Designing a minibinder for a Streptomyces acetyltransferase

The target is a putative acetyltransferase from Streptomyces, possibly a single domain of it. The site considered here spans helices, strands and loops, with both charged and nonpolar side chains.

Target sequence: MTPVLHTERLTFRPYRPEDEDAFVGLLRDEEVCRWMGQERVPEADIRTLFRAILDDVYPQRLFDVWGLWQEDTFVGHAEVKKTGNVDGHELIAALAPPYWGRGLGTEVVRGLLRHAADNLGLKEAYGMVGADNAASLAMCRRLGFRHVRDVTGDDGTVTRLLVIPTTEPPANGDGTGTAGAAR

Starting minibinder, 65 residues long: MEGYSPYLRKLSEKQLEIYLKILESSPSEEIAKERLYVKLSVFVPKEVAEIIFKEVREILKKRRR

Predicted starting complex, target first:
């Protein structure tokens, strides 16, 4: 059962049927697709994915997935699920472009990490970020992600597999901590 | 094909061709899985990804030669 989560500015809410168009709009956005390292696919395929969340993922409790809301405004998408690339769970987050540059990406990831620790009992989580996505990689470094390895696609694109503890270690005060990630 | 999962049958022709190309161009099954799972990461749980991989592999075998 995917729980509702709250952060300072966001509500993580399980999707409802009426959220389909918002979901489609997010995943059809070319900047969002590039940021997520995903190819832009036909609208019908995205609608099929959304309906699978409602019809398969939630009833079978396959993994946790949310729409992200700032009050009544849809701003993004988040998931925590097992991945095939490691023996572990992947965090996935995407925000609509008007909400970039406001510290919300960091806020989403910290909310997912707290959920992973408190509700899923996980000690670490993974992320996959395109090697050419300098902004996302910088955010992940500030959050404390470490690079594990690269996956090179058949088209030469490189995706970085990253890992982070689900709980922050105590700050050590030397200036190498998470100060930049907190923005 | 009627022996395939709903997950495979819902793929568009473009998506299926992308996945077939990944398997055809990869130097090993392990690398093909890794590449495919990166492409499937959004909304696809590990168990579904494994099903799709196996089924795309079967299609590739039947298409070639």
């Amino acid at each position: 059962m995917t729980p509702v989560l709250h952060t300072e500015r966001l509500t993580f809410r399980p999707y409802r049927p009426e959220d389909e168009d918002a979901f489609v709009g997010l995943l059809r956005d070319e900047e969002v697709c590039r940021w997520m390292g995903q190819e832009r696919v036909p609208e019908a395929d995205i609608r099929t994915l959304f309906r699978a969340i409602l019809d398969d993922v939630y009833p079978q409790r396959l993994f946790d997935v949310w729409g992200l809301w700032q009050e009544d405004t849809f701003v993004g998408h988040a998931e925590v699920k097992k991945t095939g690339n490691v023996d572990g769970h992947e965090l996935i987050a995407a925000l609509a472009p008007p909400y970039w540059g406001r510290g919300l990406g960091t806020e989403v990831v910290r909310g997912l990490l707290r959920h992973a620790a408190d509700n899923l009992g996980l000690k670490e989580a993974y992320g996959m970020v395109g090697a050419d996505n300098a902004a996302s990689l910088a955010m992940c470094r500030r959050l404390g992600f470490r690079h594990v390895r690269d996956v090179t696609g058949d088209d030469g694109t490189v995706t970085r597999l990253l890992v982070i503890p689900t709980t922050e270690p105590p700050a050590n005060g030397d200036g190498t901590g998470t100060a930049g990630a907190a923005r | 094909m009627e022996g395939y999962s709903p997950y495979l049958r819902k793929l568009s022709e473009k998506q299926l061709e992308i996945y077939l190309k990944i398997l055809e161009s990869s130097p090993s099954e392990e690398i093909a899985k890794e590449r495919l799972y990166v492409k499937l990461s959004v909304f696809v749980p590990k168990e579904v990804a494994e099903i799709i991989f196996k089924e795309v592999r079967e299609i590739l075998k039947k298409r070639r030669r």

Every structure and effect described here is predicted, and none comes from a binding measurement. Each variant is made from and compared with the reference, the best design so far. Changes always concern the binder, and target residues are labelled as such. The first reference is the starting design, which cannot be placed reliably on the target.

What happens when Lys10 changes to Asn and Ile22 to Tyr, both in helix 1?

Prediction: The variant scores below the reference and is dropped. It loses a positive charge and gains an aromatic ring, but neither design has a dependable pose, so contacts cannot explain the result.

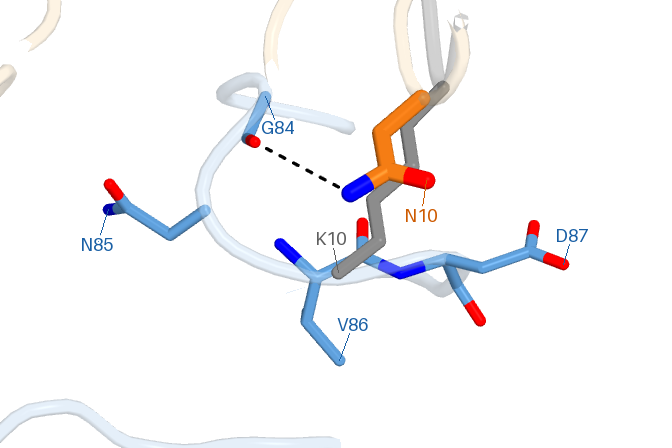
Lys10 to Asn near target Gly84, Asn85, Val86 and Asp87, with the old binder overlaid on the new pose (old side chain gray, new orange, target residues blue). In every panel, a dashed line is a polar contact in that particular model; the discussion ignores those that don't recur across predictions.

How does the binder fare with Lys10 to Arg and Ile18 to His in helix 1, plus Lys46 to Ser in helix 3?

Prediction: It scores about the same. Its placement remains uncertain, and the starting design stays the reference.

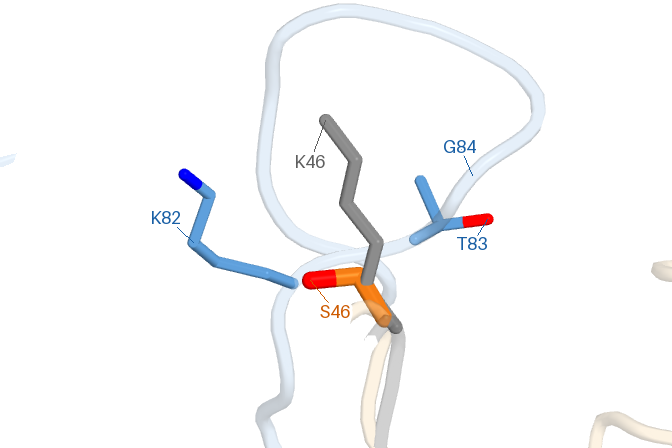
Lys46 to Ser, with target Lys82, Thr83 and Gly84.

What follows from the loop changes Tyr4 to Phe and Pro45 to Ile, together with Lys46 to Glu?

Prediction: The modelled interface improves, and this variant becomes the reference. A defined pose appears, with Ile45 against target Phe63 and Lys81. Glu46 lies along target Thr83 and Gly84, and its backbone hydrogen-bonds to that of target Lys82. Phe4 makes no lasting contact. Removing proline may let the loop fit alongside the target strand, though no change is tested alone.

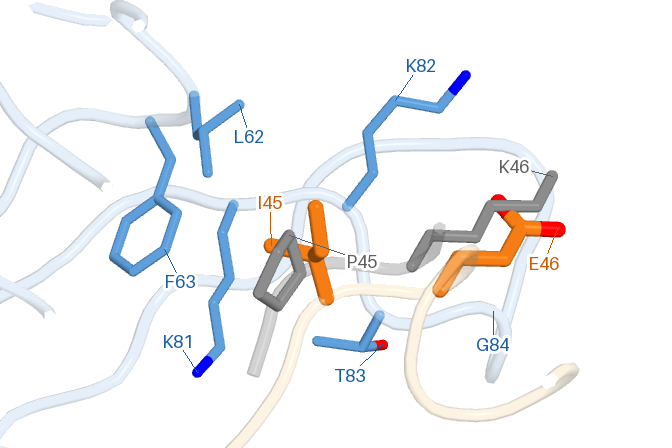
Pro45 to Ile and Lys46 to Glu, with target Phe63 and Lys81 through Gly84.

What is the effect of Glu34 to Trp in helix 2, Val42 to Gln in the following loop, and Glu46 to Val?

Prediction: The variant is far inferior by the score. In the reference, Glu34 forms a salt bridge with target Arg149, Val42 rests against target Met36 and Gln38, and Glu46 meets target Lys82 through Gly84. With all three replaced, the pose becomes unreliable, and the blame cannot be divided.

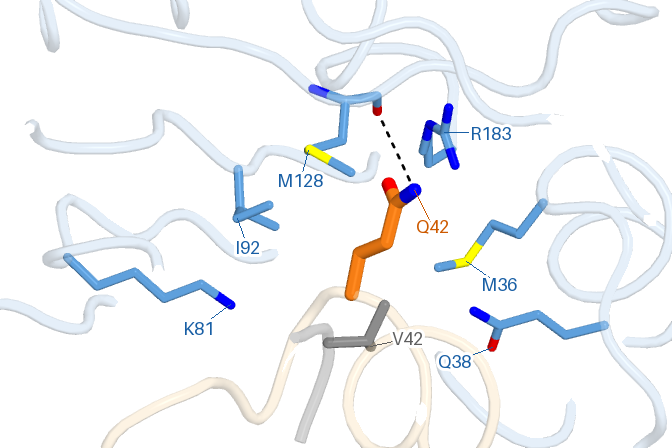
Val42 to Gln, with target Met36, Gln38, Lys81 and Ile92.

What do Tyr7 to His and Lys10 to Glu do in helix 1?

Prediction: They are predicted to boost binding greatly, and both enter the reference. Tyr7 has no consistent partner, whereas His7 sits against target Arg51 and Ala52. The binder shifts, giving up some contacts while Ser5 gains hydrogen bonds to target Asp56 and Leu8 reaches target Ala52. Glu10 touches target Thr48 as lysine does, but brings a like charge near target Asp45. The gain plausibly reflects a better-seated helix despite that repulsion.

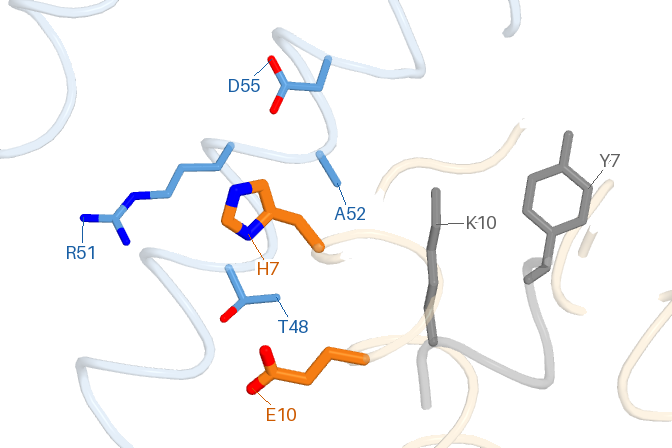
Tyr7 to His and Lys10 to Glu near target Thr48, Arg51 and Ala52, with the old binder overlaid on the new pose.

How does Glu34 to Lys perform alongside the loop changes Ser41 to Phe and Ile45 to Leu?

Prediction: The combination scores far below the reference, with no trustworthy pose. Lysine puts a positive charge where Glu34 pairs with target Arg149. Phenylalanine may crowd the spot where Ser41 bonds through its backbone to target Lys81, and leucine reshapes the side chain facing target Phe63. Any of these could contribute.

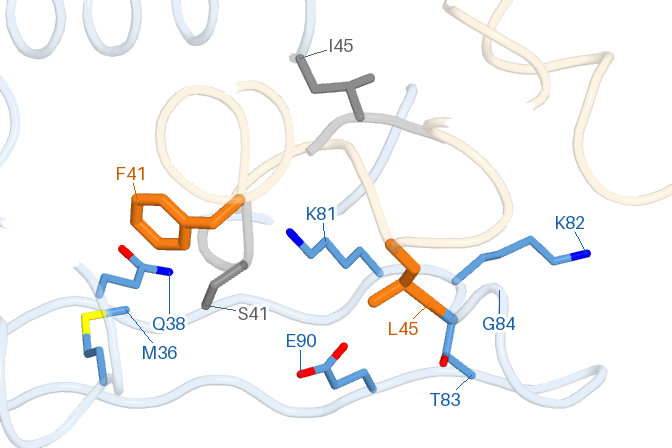
Ser41 to Phe and Ile45 to Leu, with target Met36, Gln38 and Lys81 through Gly84.

What comes of His7 to Glu, Lys39 to Tyr and Glu47 to Ser, one in each helix?

Prediction: These changes are expected to hurt badly, and the binder no longer settles into a clear position. Three contacting residues go at once: His7 at target Arg51 and Ala52, Lys39 in a salt bridge with target Glu39, and Glu47 at target Leu62. Offering an acid to a nearby arginine evidently guarantees nothing.

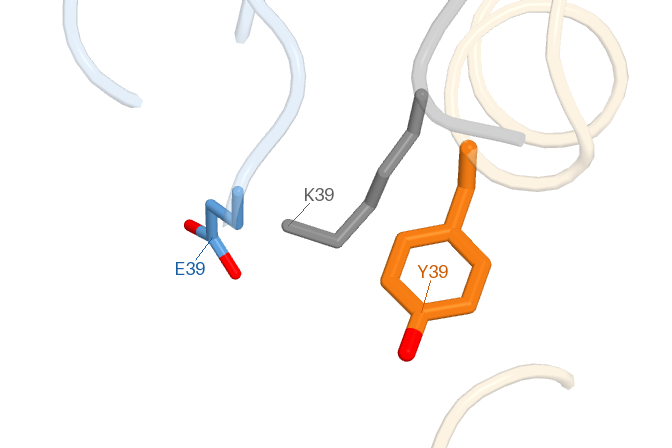
Lys39 to Tyr near target Glu39, with the variant overlaid on the earlier pose.

What if His7 changes to Trp, Leu8 to Arg and Val38 to Asn?

Prediction: The modelled interface deteriorates sharply, leaving the pose in doubt. In the reference, Leu8 meets target Ala52 and Asp56, while Val38 in helix 2 meets target Val151 and Thr159. Polar replacements may weaken that packing, and tryptophan may be too bulky for the place His7 occupies.

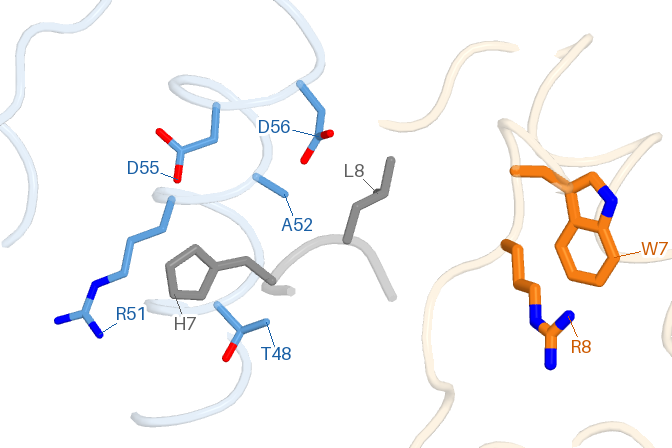
His7 to Trp and Leu8 to Arg near target Arg51, Ala52 and Asp56, with the variant overlaid on the earlier pose.

Where do Glu10 to Tyr and Ile45 to Gly leave the design?

Prediction: It scores far below the reference and cannot be placed with confidence. Tyrosine removes the like charge near target Asp45, but glycine deletes the side chain touching target Phe63. Lost packing and a floppier loop are plausible causes, though tyrosine's bulk may also matter.

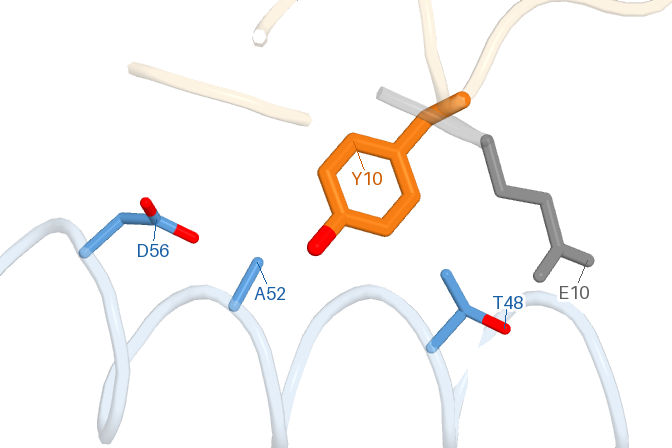
Glu10 to Tyr near target Thr48, Ala52 and Asp56, with the variant overlaid on the earlier pose.

What results from Ser12 to Ala and Leu23 to Ala in helix 1, with Ser41 to Gly?

Prediction: This variant is superior by the score and becomes the reference. Positions 12 and 23 have no regular target partner before or after. Gly41 loses serine's backbone bond to target Lys81 and only grazes the surface. Nearby, however, Tyr37 gains a hydrogen bond to the backbone of target Gly84, Val38 reaches target Met128, and Leu40 takes over from Lys39 in bonding to target Gln38. Glycine may let helix 2 settle differently, although the alanines could contribute indirectly.

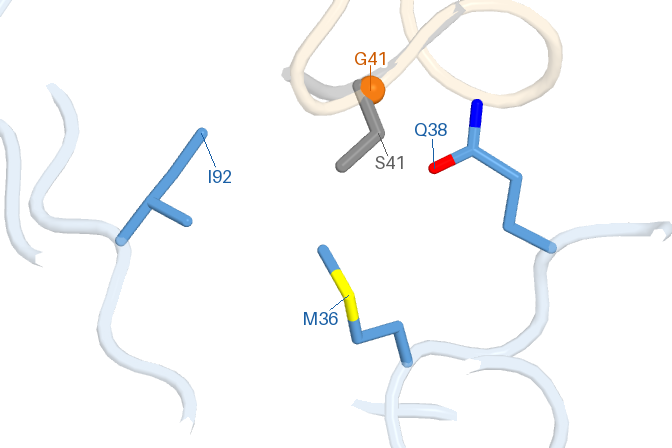
Ser41 to Gly, with target Met36, Gln38 and Ile92.

How does helix 2 respond to Tyr37 to Thr and Leu40 to Arg?

Prediction: The pair is predicted to diminish binding greatly. Thr37 touches target Asn85 and Met128 but lacks the hydrogen bond to target Gly84, probably because it is too short. Arg40 loses the backbone bond to target Gln38 and makes only faint contact. Val42 also loses its bond to target Lys81.

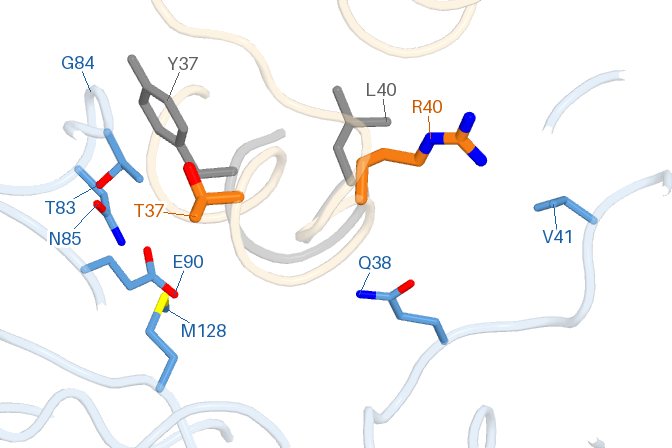
Tyr37 to Thr and Leu40 to Arg, with target Gln38, Gly84, Asn85 and Met128.

What about Glu34 to Gln, Tyr37 to Val and Val42 to Ser?

Prediction: By the score, this variant is far inferior. Neutral Gln34 cannot keep the salt bridge to target Arg149, and Val37 has no hydroxyl to offer target Gly84. Ser42 retains the backbone bond to target Lys81 and adds a hydrogen bond to target Gln38, which apparently does not compensate.

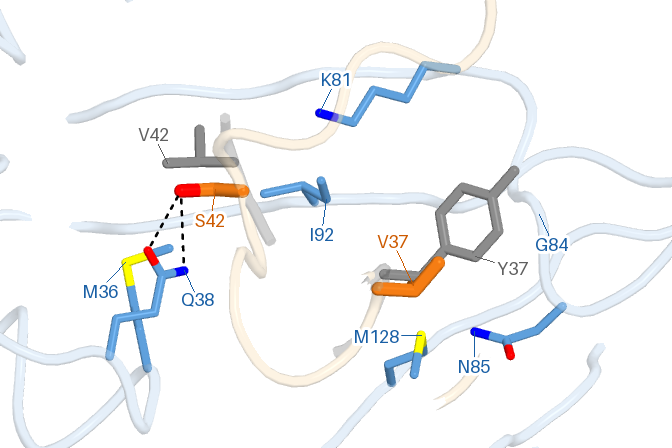
Val42 to Ser and Tyr37 to Val, with target Gln38, Lys81, Gly84 and Asn85.

What happens with Ser5 to Thr in the opening loop, Ser25 to Glu in helix 1, and Val38 to Arg?

Prediction: The score is essentially unchanged, so the reference stays. Thr5 keeps a hydroxyl and the hydrogen bonds to target Asp56, while position 25 remains without a stable partner. Arg38 exchanges packing with target Met128, Val151 and Thr159 for contact with target Gly153 and hydrogen bonds to target Thr157, seemingly an even trade.

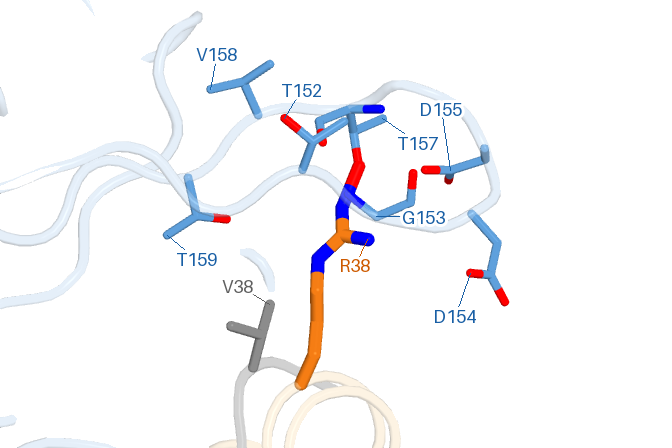
Val38 to Arg, with target Gly153, Thr157 and Thr159.

How does Ser5 to Thr fare with Phe4 to Met and, in helix 1, Leu11 to Arg?

Prediction: The modelled interface deteriorates greatly. Thr5 still hydrogen-bonds to target Asp56, though no longer through its backbone, and position 4 loses its marginal contacts. Arg11 meets target Thr48 and Leu49 as leucine does, but carries charge into a partly nonpolar patch. That is a plausible cause, since Thr5 is tolerated in the preceding variant, but it is not isolated.

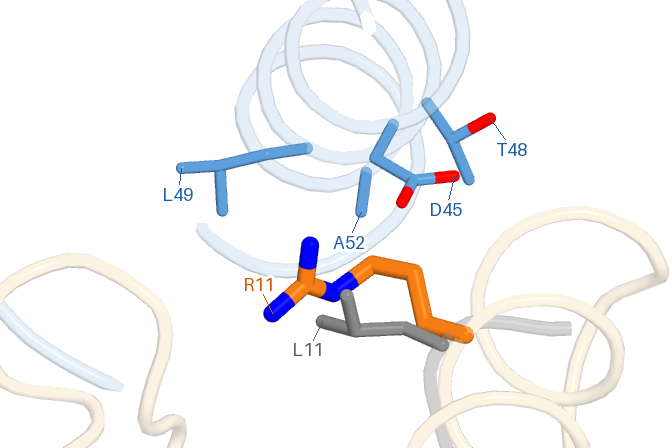
Leu11 to Arg, with target Asp45, Thr48, Leu49 and Ala52.

What is the effect of Gly3 to Asn in the opening loop and Ala12 to Lys?

Prediction: The variant scores about level and is not adopted. Where Gly3 only brushes the target, Asn3 makes a backbone hydrogen bond to target Gln60, perhaps worth little so near a chain end. Position 12 still has no steady partner.

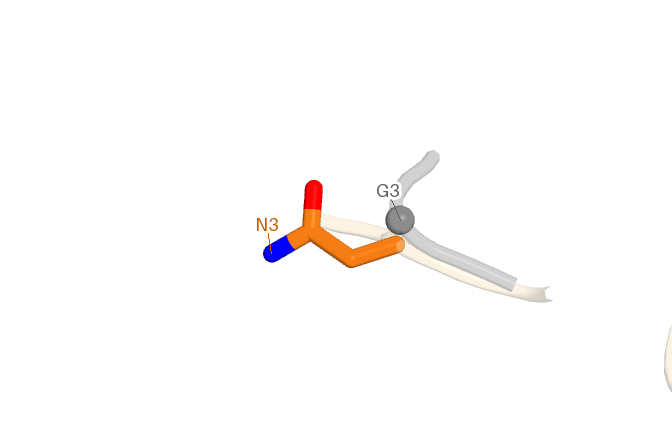
Gly3 to Asn, with no target residue close enough to draw.

What follows from Phe4 to Asn, His7 to Phe and Leu8 to Ala?

Prediction: Together they are expected to hurt. Position 4 remains peripheral, and Phe7 keeps histidine's partners while adding target Asp55. Ala8 still touches target Asp56 but no longer reaches target Ala52. Thinner packing or the loss of histidine's polar ring could explain the decline.

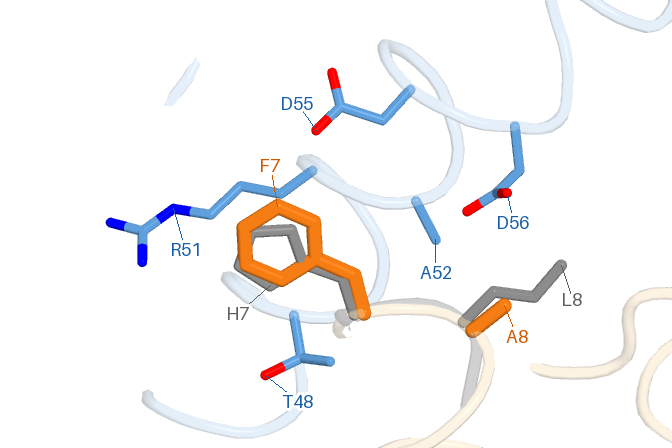
His7 to Phe and Leu8 to Ala, with target Arg51, Ala52, Asp55 and Asp56.

How do Lys14 to Gln in helix 1, Phe43 to Leu in the loop after helix 2, and Glu46 to Arg perform?

Prediction: The variant scores below the reference. The salt bridge from Lys14 to target Asp45 becomes a hydrogen bond. Phe43 spans target Gln38, Val41, Asp45, Ile46 and Leu49, whereas the smaller leucine retains only target Val41. Arg46 brings positive charge close to target Lys82. Each change has a plausible cost.

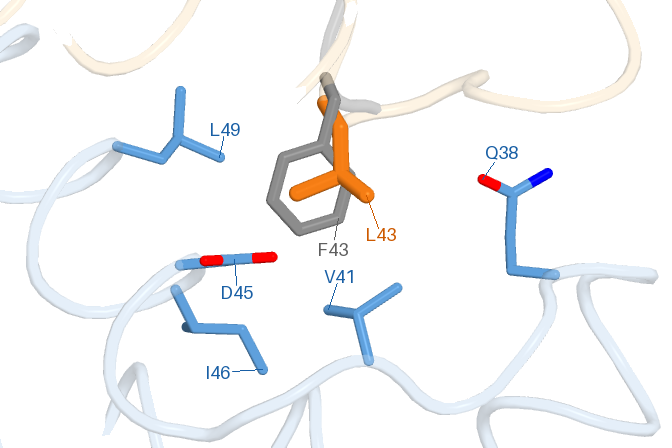
Phe43 to Leu, with target Gln38, Val41, Asp45, Ile46 and Leu49.

What comes of Lys39 to Ile and the loop change Val44 to Ile?

Prediction: The score hardly moves, and the reference is retained. Ile39 gives up the salt bridge that Lys39 now makes with target Asp154. Ile44 keeps the backbone bond to target Lys81 and adds packing there. The effects may cancel, or both may be small.

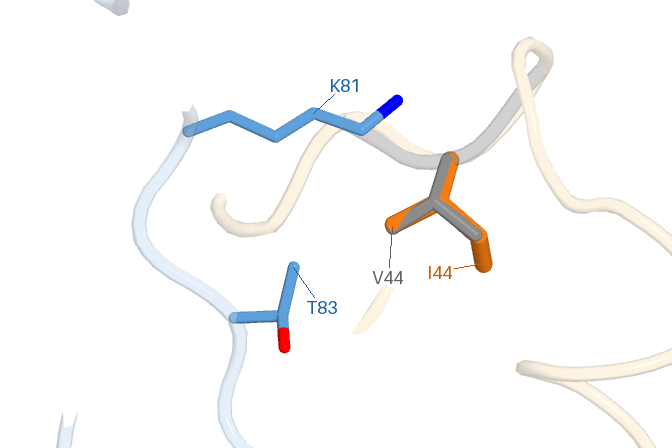
Val44 to Ile, with target Lys81 and Thr83.

The best design overall scores far above the start and has a confidently predicted interface. It carries Tyr4 to Phe, Tyr7 to His, Lys10 to Glu, Ser12 to Ala, Leu23 to Ala, Ser41 to Gly, Pro45 to Ile and Lys46 to Glu.

Final sequence: MEGFSPHLRELAEKQLEIYLKIAESSPSEEIAKERLYVKLGVFVIEEVAEIIFKEVREILKKRRR

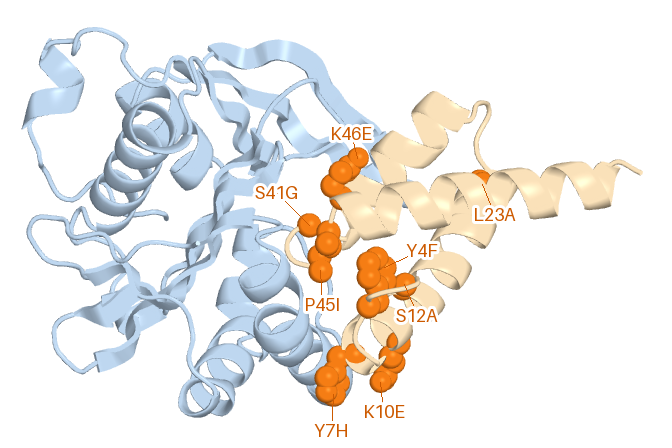
The final complex, with the target pale blue, the binder pale orange and side chains that differ from the start as orange spheres.

Because changes come in groups, the preferences at single positions are inferences. In and before helix 1, the predictions favor a small hydroxyl side chain at binder position 5 for target Asp56, histidine at 7, leucines at 8 and 11 for the patch around target Leu49 and Ala52, and lysine at 14 opposite target Asp45. In helix 2 they favor an acid at 34 for target Arg149 and tyrosine at 37 for target Gly84, while 38 appears to accept valine or arginine.

In the loop and the start of helix 3, they favor glycine at binder position 41, branched nonpolar residues at 42 and 44 with backbones bonded to target Lys81, a broad aromatic ring at 43, isoleucine at 45 against target Phe63, and glutamate at 46. They disfavor combinations that put arginine at 8, 11, 40 or 46, remove the charge at 34, add bulk at 41, or shrink the side chains at 37, 43 and 45.